The target is a eukaryotic dynein light chain: MSEDMQQEAVEVAQEAMDKYNIEKEIAHHIKKEFDARKGATWHCIVGRNFGSFVTHETKHFIYFYLGHCAILLFKTQ

The starting antibody Fv, numbered sequentially along each chain: VH: EVQLQESGAELVRPGTSVKMSCKAAGYTFTDYIIGWVKQRPGHGLEWIGDILPADGDTNYNEKFKGKATLTADTSSSTAYMQLSSLTSEDSALYYCARQPHLKSTLKIYWGQGTLVTVSA VL: DIVMTQSPASLSASVGETVTITCRASENVANLLTWYQQKQGKSPQLLVYNANKLAEGVPSRFSGSGSGTQFSLKINSLQPEDFGSYYCQHRFTVPKTFGTGTKLEIK

Backbone model:
């Protein structure tokens, strides 16, 4: 993922956390924003203590923390 | 008036364990993360791990996994860190710090530190 | 692990001078970079979060900049209370590592 896109992912997630208190709603906001800005199809998981194994489009994957929540965002297709 | 009061200094022997406390006041204990930081002279600051008291979920620096155990007691608004199998490398000042869980604006409050001295 | 390297390791300056401290991350950490000040014998205090946002109560002579892997803390018109140690820390992933530290001493 490019530096600009990584920065954008973090900013969209920070915006989502200011609007929503529920992990599912935060994930939904991030996914919808990325679909709208970058084209379909993005997937987002927000939570704690999850494992993941996903296949994604090259350079379209980010995994990071805000607070104690892990945020996984990636594109398929 | 957020306050984090850490337990007093500890003088302990190698091979033993120590458990220190971080008592929180002035905020809703379960809404914020408590992080733990080690400071030795000449070594700067090291992040040990953090805990979300609401459900006890933890993240550890792998370096401290097996060494440090983080817990929280919501009924007393107190976070704890236990250090096991103490060696001289564990002699340090240990801070707790409160930080937001789901907020983009960051307010961090630190305890005063707990000095641990491991001496034969 | 993401390694955070600060430069310089130590710095001497006079009251009234402007100084800049840098922090380099071994991997991209977006804007998830914080700066702390630690005065001798005291707990660290938050100065800057999200790379360029001043914490509450921090004088405007402090400013943070940068993103990705390169970050700076600038202190304009140094005051006597600004001397001490400065640390960066990323909060992008686990472990949330601190920088190596910069000691700012009075000349």
């Amino acid at each position: 993922m490019s530096e600009d896109m990584q920065q954008e992912a973090v900013e969209v997630a920070q915006e989502a956390m200011d609007k929503y208190n529920i992990e599912k709603e935060i994930a939904h906001h991030i996914k919808k924003e990325f679909d709208a800005r970058k084209g379909a199809t993005w997937h987002c998981i927000v939570g704690r203590n999850f494992g993941s194994f996903v296949t994604h489009e090259t350079k379209h994957f980010i995994y990071f923390y805000l607070g104690h929540c892990a945020i996984l965002l990636f594109k398929t297709q | 008036e957020v306050q984090l009061q850490e337990s007093g200094a500890e003088l302990v022997r190698p091979g033993t364990s120590v458990k220190m406390s971080c008592k929180a006041a002035g905020y809703t204990f379960t809404d914020y993360i408590i992080g733990w930081v080690k400071q030795r002279p000449g070594h700067g600051l090291e992040w040990i791990g953090d805990i979300l008291p609401a459900d006890g979920d933890t993240n550890y620096n792998e370096k401290f996994k097996g060494k440090a155990t983080l817990t929280a007691d919501t009924s007393s608004s107190t976070a704890y860190m236990q250090l096991s199998s103490l060696t001289s490398e564990d002699s340090a000042l240990y801070y707790c710090a409160r930080q937001p869980h789901l907020k983009s604006t960051l307010k961090i409050y630190w305890g005063q530190g707990t000095l641990v001295t491991v001496s034969a | 692990d993401i390694v955070m390297t600060q430069s310089p390791a130590s710095l001497s300056a006079s009251v009234g001078e402007t100084v800049t401290i840098t922090c380099r991350a071994s991997e991209n950490v977006a804007n998830l970079l914080t700066w702390y000040q630690q005065k001798q014998g005291k707990s660290p205090q938050l100065l800057v979060y999200n790379a360029n946002k001043l914490a509450e109560g921090v004088p405007s002579r402090f400013s943070g900049s940068g993103s990705g892997t390169q970050f700076s803390l600038k202190i304009n018109s140094l005051q006597p209370e600004d001397f001490g140690s400065y640390y960066c820390q990323h909060r992008f992933t686990v472990p949330k590592t601190f920088g190596t530290g910069t000691k700012l001493e009075i000349k």

Nothing here was measured, as every structure and outcome came from computer prediction.

The first round put isoleucine in place of light-chain Asn31, and predicted binding stayed about the same. In CDR-L1, the asparagine had rested against target Gln7 and hydrogen-bonded to it through the backbone. Isoleucine lost that bond but lay against both Gln7 and Val10. Elsewhere, contacts with target Gly67, His68 and Cys69 disappeared, possibly offsetting any gain. The starting design remained the current lead.

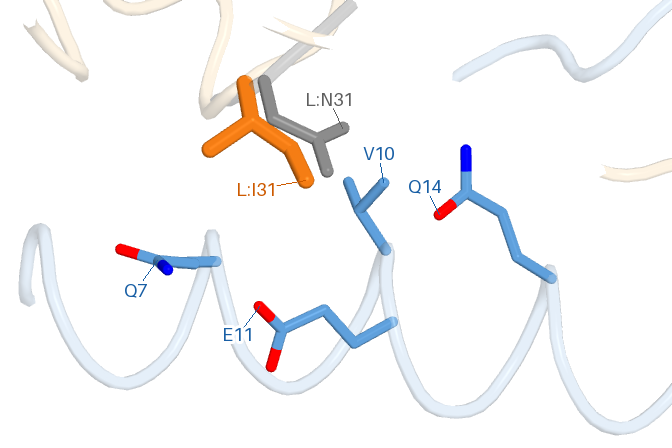
Isoleucine (orange) in place of light-chain Asn31 (gray), with target Gln7, Val10, Glu11 and Gln14 (blue). Only one of the repeated predictions is pictured each time, with dashes for its possible hydrogen bonds; the discussion ignores those that don't recur across predictions.

Round two combined lysine in place of light-chain Asn52 with proline in place of light-chain Val94, giving a better predicted binder. Position 52, in CDR-L2, made no consistent target contact before or after. In CDR-L3, proline sat against target Tyr65 as valine had, while light-chain Asn28 lost its contact with target Gln6. Proline may have stiffened the loop, but neither swap was tested alone. Both were kept.

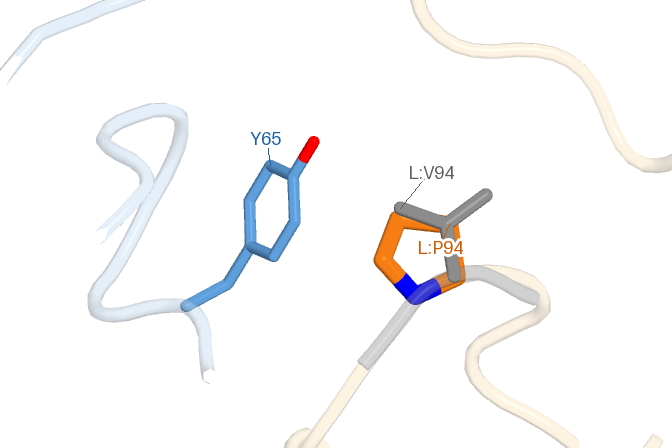
Proline in place of light-chain Val94, with target Tyr65.

Arginine in place of heavy-chain Asn59 made a poorer predicted binder in round three. This CDR-H2 asparagine had only grazed target Tyr65 and His68, whereas arginine leaned on His68 and hydrogen-bonded to the backbones of Arg48 and His68. The added contacts did not explain the decline, although a positive charge near Arg48 may have been unfavorable. Asparagine stayed.

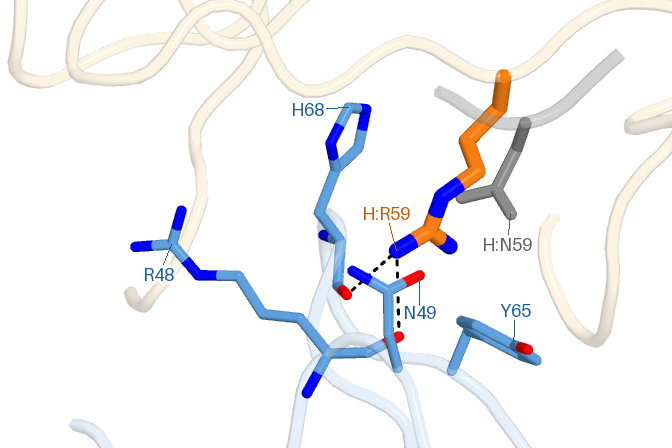
Arginine in place of heavy-chain Asn59, with target Arg48, Asn49, Tyr65 and His68.

Round four tried glycine in place of heavy-chain Leu102, and the result was a far better predicted binder. The CDR-H3 leucine had lain against target Met17, Asn21 and Cys69, while glycine merely brushed the surface. Other heavy-chain residues gained, however: His101 settled against target Gly67, Lys103 hydrogen-bonded to the target Met17 backbone, and the Asp57 backbone bonded to target His68. Light-chain Asn31 eased off target Gln7. Glycine's backbone freedom may have let the loop seat differently, and this design became the current lead.

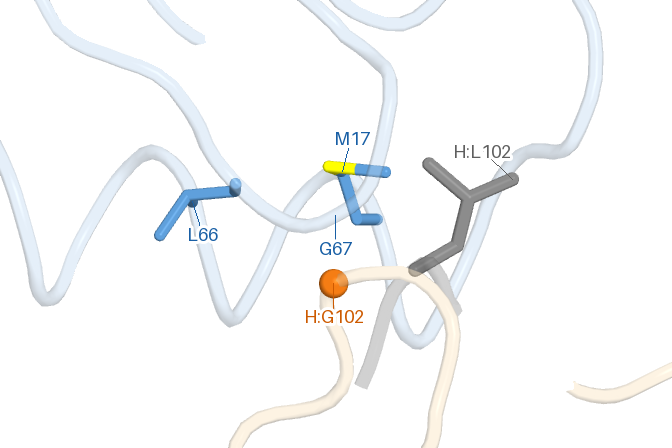
Glycine in place of heavy-chain Leu102, with the old binder overlaid on the new pose beside target Met17, Leu66 and Gly67.

In round five, asparagine in place of heavy-chain Thr58 and histidine in place of heavy-chain Lys103 produced a poorer predicted binder. Position 58 stayed on the fringe of the interface. Histidine lost lysine's bond to the target Met17 backbone, perhaps for lack of reach, though heavy-chain Asn59 gained one to target His68. The cost could not be assigned to either swap, and both were dropped.

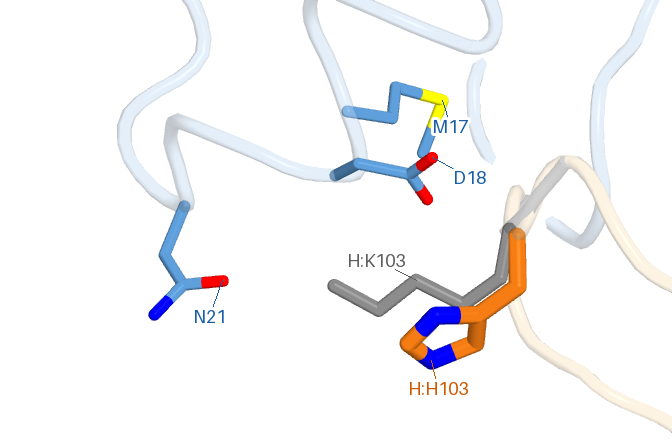
Histidine in place of heavy-chain Lys103, with target Met17, Asp18 and Asn21.

With tyrosine in place of heavy-chain Asp50, round six gave a far poorer predicted binder. Either side chain touched target His68, but heavy-chain Asp57 now lost its hydrogen bonds to that histidine, and heavy-chain His101 came off target Gly67. New contacts, including a salt bridge from Asp57 to target Arg48, did not compensate. The bulky ring probably disturbed the polar network around His68, and aspartate was retained.

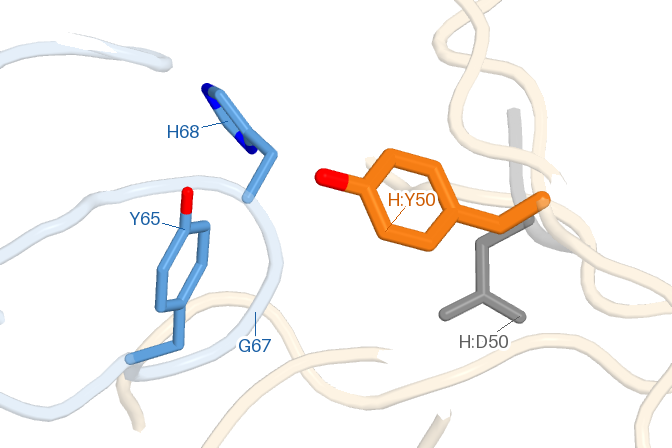
Tyrosine in place of heavy-chain Asp50, with target Tyr65, Gly67 and His68.

Histidine in place of heavy-chain Asp57 left predicted binding essentially unchanged in round seven. It reproduced the aspartate's contacts, lying against target Arg48 and bonding to His68 through backbone and side chain. Hydrogen bonding therefore seemed more important here than negative charge. The current lead stood.

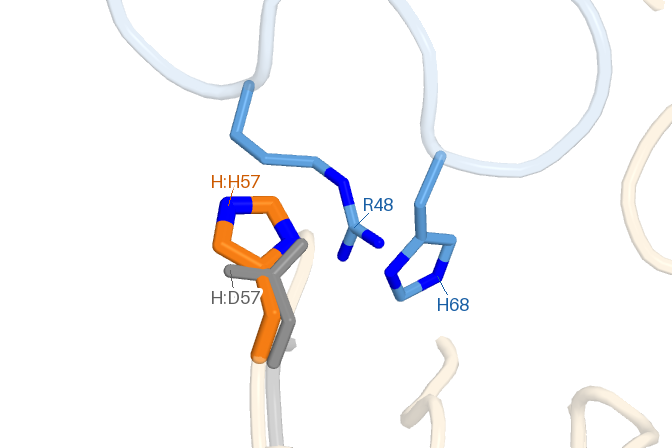
Histidine in place of heavy-chain Asp57, with target Arg48 and His68.

Round eight put asparagine in place of heavy-chain His101 and yielded a comparable predicted binder. The smaller amide gave up the ring's close fit against target Gly67 and His68 but preserved the bond to the His68 backbone. Heavy-chain Asp57 meanwhile gained a salt bridge to target Arg48 and rested against His68, which may have balanced the loss. The swap was not kept.

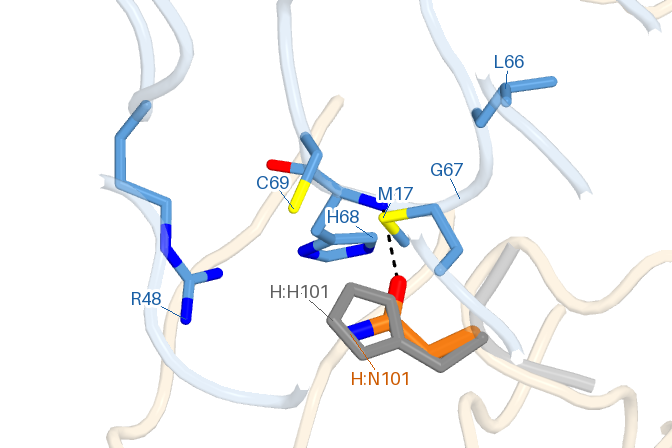
Asparagine in place of heavy-chain His101, with target Met17, Arg48, Gly67 and His68.

Isoleucine in place of light-chain Asn31 returned in round nine, this time making a better predicted binder. In the current lead, asparagine only skimmed target Gln7 and Val10, and isoleucine supplied a nonpolar surface against both. Unlike in round one, there was no hydrogen bond to surrender and nothing was lost elsewhere, which may explain why the same swap fared differently. It was carried forward.

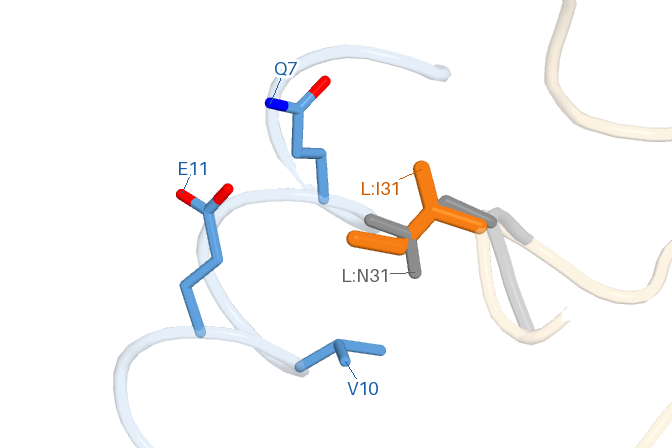
Isoleucine in place of light-chain Asn31, with target Gln7, Val10 and Glu11.

Round ten, with arginine in place of heavy-chain Ser104, gave neither a better nor a poorer predicted binder. Arginine kept the contact with target Gln14 and the backbone bond to Asp18, reached Glu15, and turned serine's side-chain bond to Asp18 into a salt bridge. Heavy-chain His101 also bonded to target Arg48. The cost of ordering and desolvating a long charged side chain may have cancelled these gains, and serine stayed.

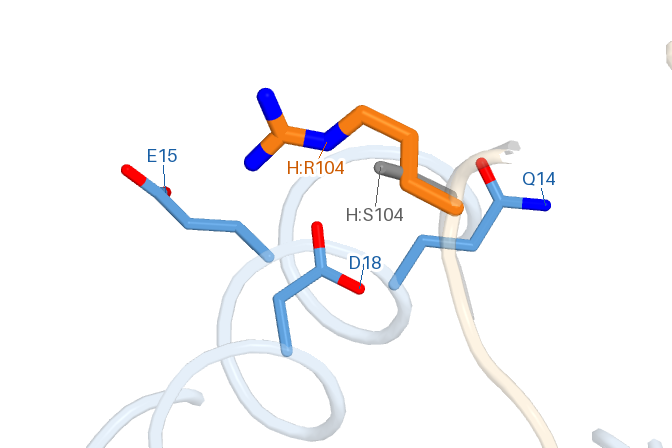
Arginine in place of heavy-chain Ser104, with target Gln14, Glu15 and Asp18.

Methionine in place of light-chain Pro94 made no real difference to predicted binding in round eleven. Like proline and valine, it sat against target Tyr65, suggesting that this ring accepted various nonpolar partners. Light-chain Thr93 lost its own Tyr65 contact, while heavy-chain Asn59 gained a bond to target His68. Proline was retained.

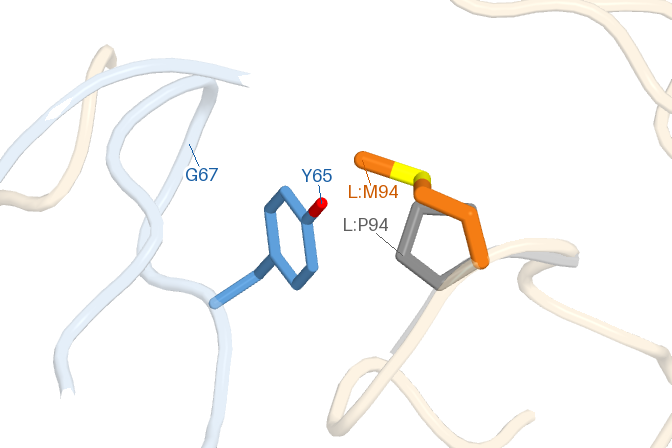
Methionine in place of light-chain Pro94, with target Tyr65 and Gly67.

Round twelve tested asparagine in place of light-chain Phe92, and predicted binding held level. The CDR-L3 phenylalanine had covered target Ile62 and Phe64 and bonded backbone to backbone with Tyr65. Asparagine lost Ile62 but still touched Phe64 and bonded to the Tyr65 backbone, perhaps enough to hold this strand. Heavy-chain contacts around target Met17 and His68 also shifted. The current lead was unchanged.

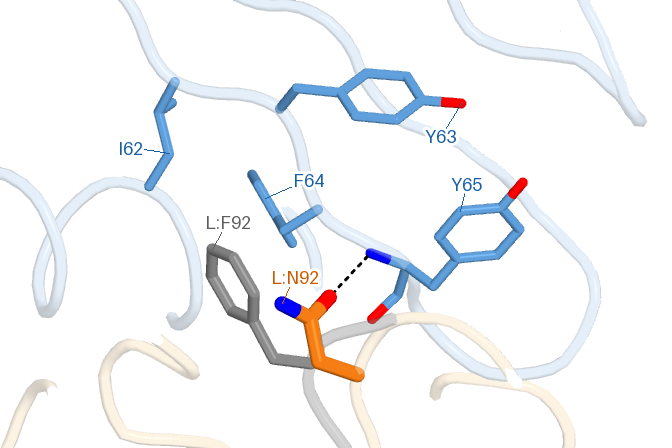
Asparagine in place of light-chain Phe92, with target Ile62, Tyr63, Phe64 and Tyr65.

Phenylalanine in place of light-chain Ile31 resulted in a poorer predicted binder in round thirteen. The ring kept the contacts with target Gln7 and Val10 and extended to Glu11, so no lost contact accounted for the result. A large nonpolar group beside that carboxylate may have suited the helix less well than compact isoleucine, which stayed.

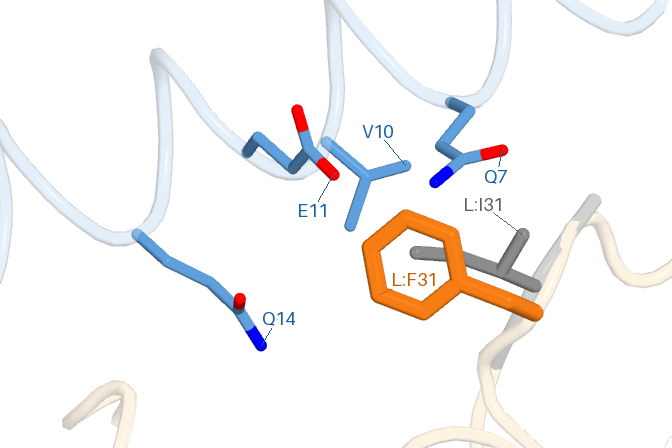
Phenylalanine in place of light-chain Ile31, with target Gln7, Val10, Glu11 and Gln14.

Round fourteen paired tyrosine in place of heavy-chain Gly102 with valine in place of light-chain Thr93, for an equivalent predicted binder. Valine touched target Tyr65 as threonine had. Tyrosine lay against target Met17, Asn21 and Ile26, while heavy-chain Lys103 lost its bond to the Met17 backbone. This looked like an even trade and suggested that position 102 need not be tiny, although the second swap clouded the comparison. Neither was kept.

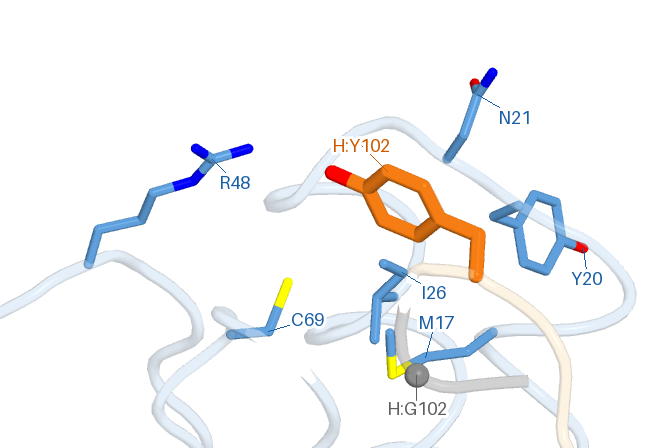
Tyrosine in place of heavy-chain Gly102, with the old binder overlaid on the new pose beside target Met17, Asn21 and Ile26.

Valine in place of heavy-chain Ile33 matched the current lead in predicted binding in round fifteen. The shorter CDR-H1 side chain no longer reached target Gly67 but stayed against His68, apparently the more important contact. Isoleucine remained.

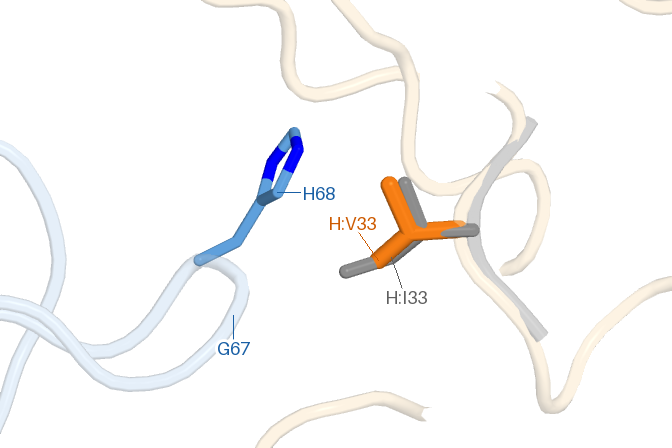
Valine in place of heavy-chain Ile33, with target Gly67 and His68.

Round sixteen brought leucine in place of heavy-chain Asp57 and serine in place of light-chain Ala30, and the design was a poorer predicted binder. Leucine rested on target Arg48 but lost the salt bridge to it and the hydrogen bonds to His68. Position 30 stayed peripheral, light-chain Phe92 slipped off target Ile62, and heavy-chain Asn59 gained a bond to His68. The missing polar contacts were a plausible cause, though the swaps were not separated. Both were discarded.

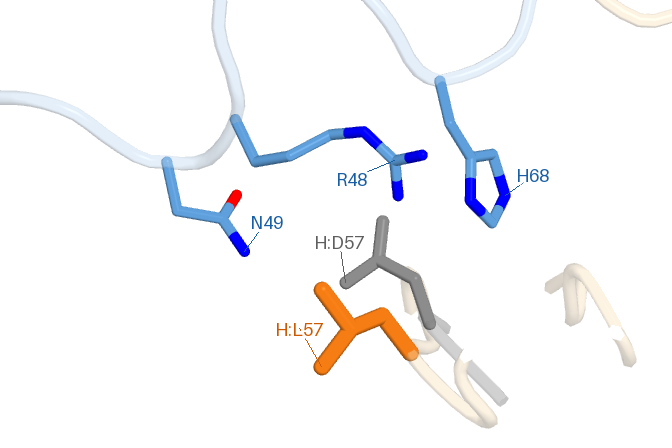
Leucine in place of heavy-chain Asp57, with target Arg48, Asn49 and His68.

The best design overall came from round nine and was a far better predicted binder than the start, carrying heavy-chain Gly102 and light-chain Ile31, Lys52 and Pro94: VH: EVQLQESGAELVRPGTSVKMSCKAAGYTFTDYIIGWVKQRPGHGLEWIGDILPADGDTNYNEKFKGKATLTADTSSSTAYMQLSSLTSEDSALYYCARQPHGKSTLKIYWGQGTLVTVSA VL: DIVMTQSPASLSASVGETVTITCRASENVAILLTWYQQKQGKSPQLLVYNAKKLAEGVPSRFSGSGSGTQFSLKINSLQPEDFGSYYCQHRFTPPKTFGTGTKLEIK

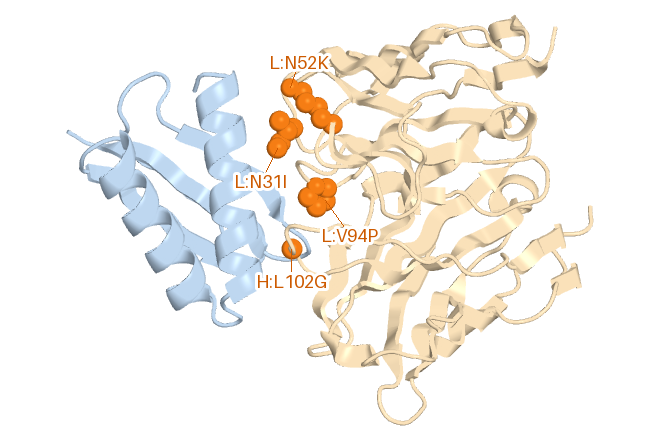
The whole final complex, with the target pale blue, the binder pale orange and side chains that differ from the start as orange spheres.

Taken together, the predictions favored surrounding target His68 with hydrogen-bonding side chains at heavy-chain 50, 57 and 101, backed by aliphatic ones at 33 and 52. Heavy-chain Asp55 and Asp57 paired with target Arg48, though histidine also served at 57. Along the target helix, they favored glycine over leucine at heavy-chain 102, with Lys103 reaching the target Met17 backbone and a donor at 104 meeting target Asp18.

On the light-chain side, they favored isoleucine at 31 against target Gln7 and Val10, once the other kept swaps were present. Light-chain Leu32, Phe92 and a nonpolar residue at 94 covered the target strand from Ile62 to Leu66, with asparagine tolerated at 92. The predictions argued against tyrosine at heavy-chain 50, arginine at heavy-chain 59 and phenylalanine at light-chain 31, and, less certainly because they came in paired swaps, against leucine at heavy-chain 57 and histidine at heavy-chain 103.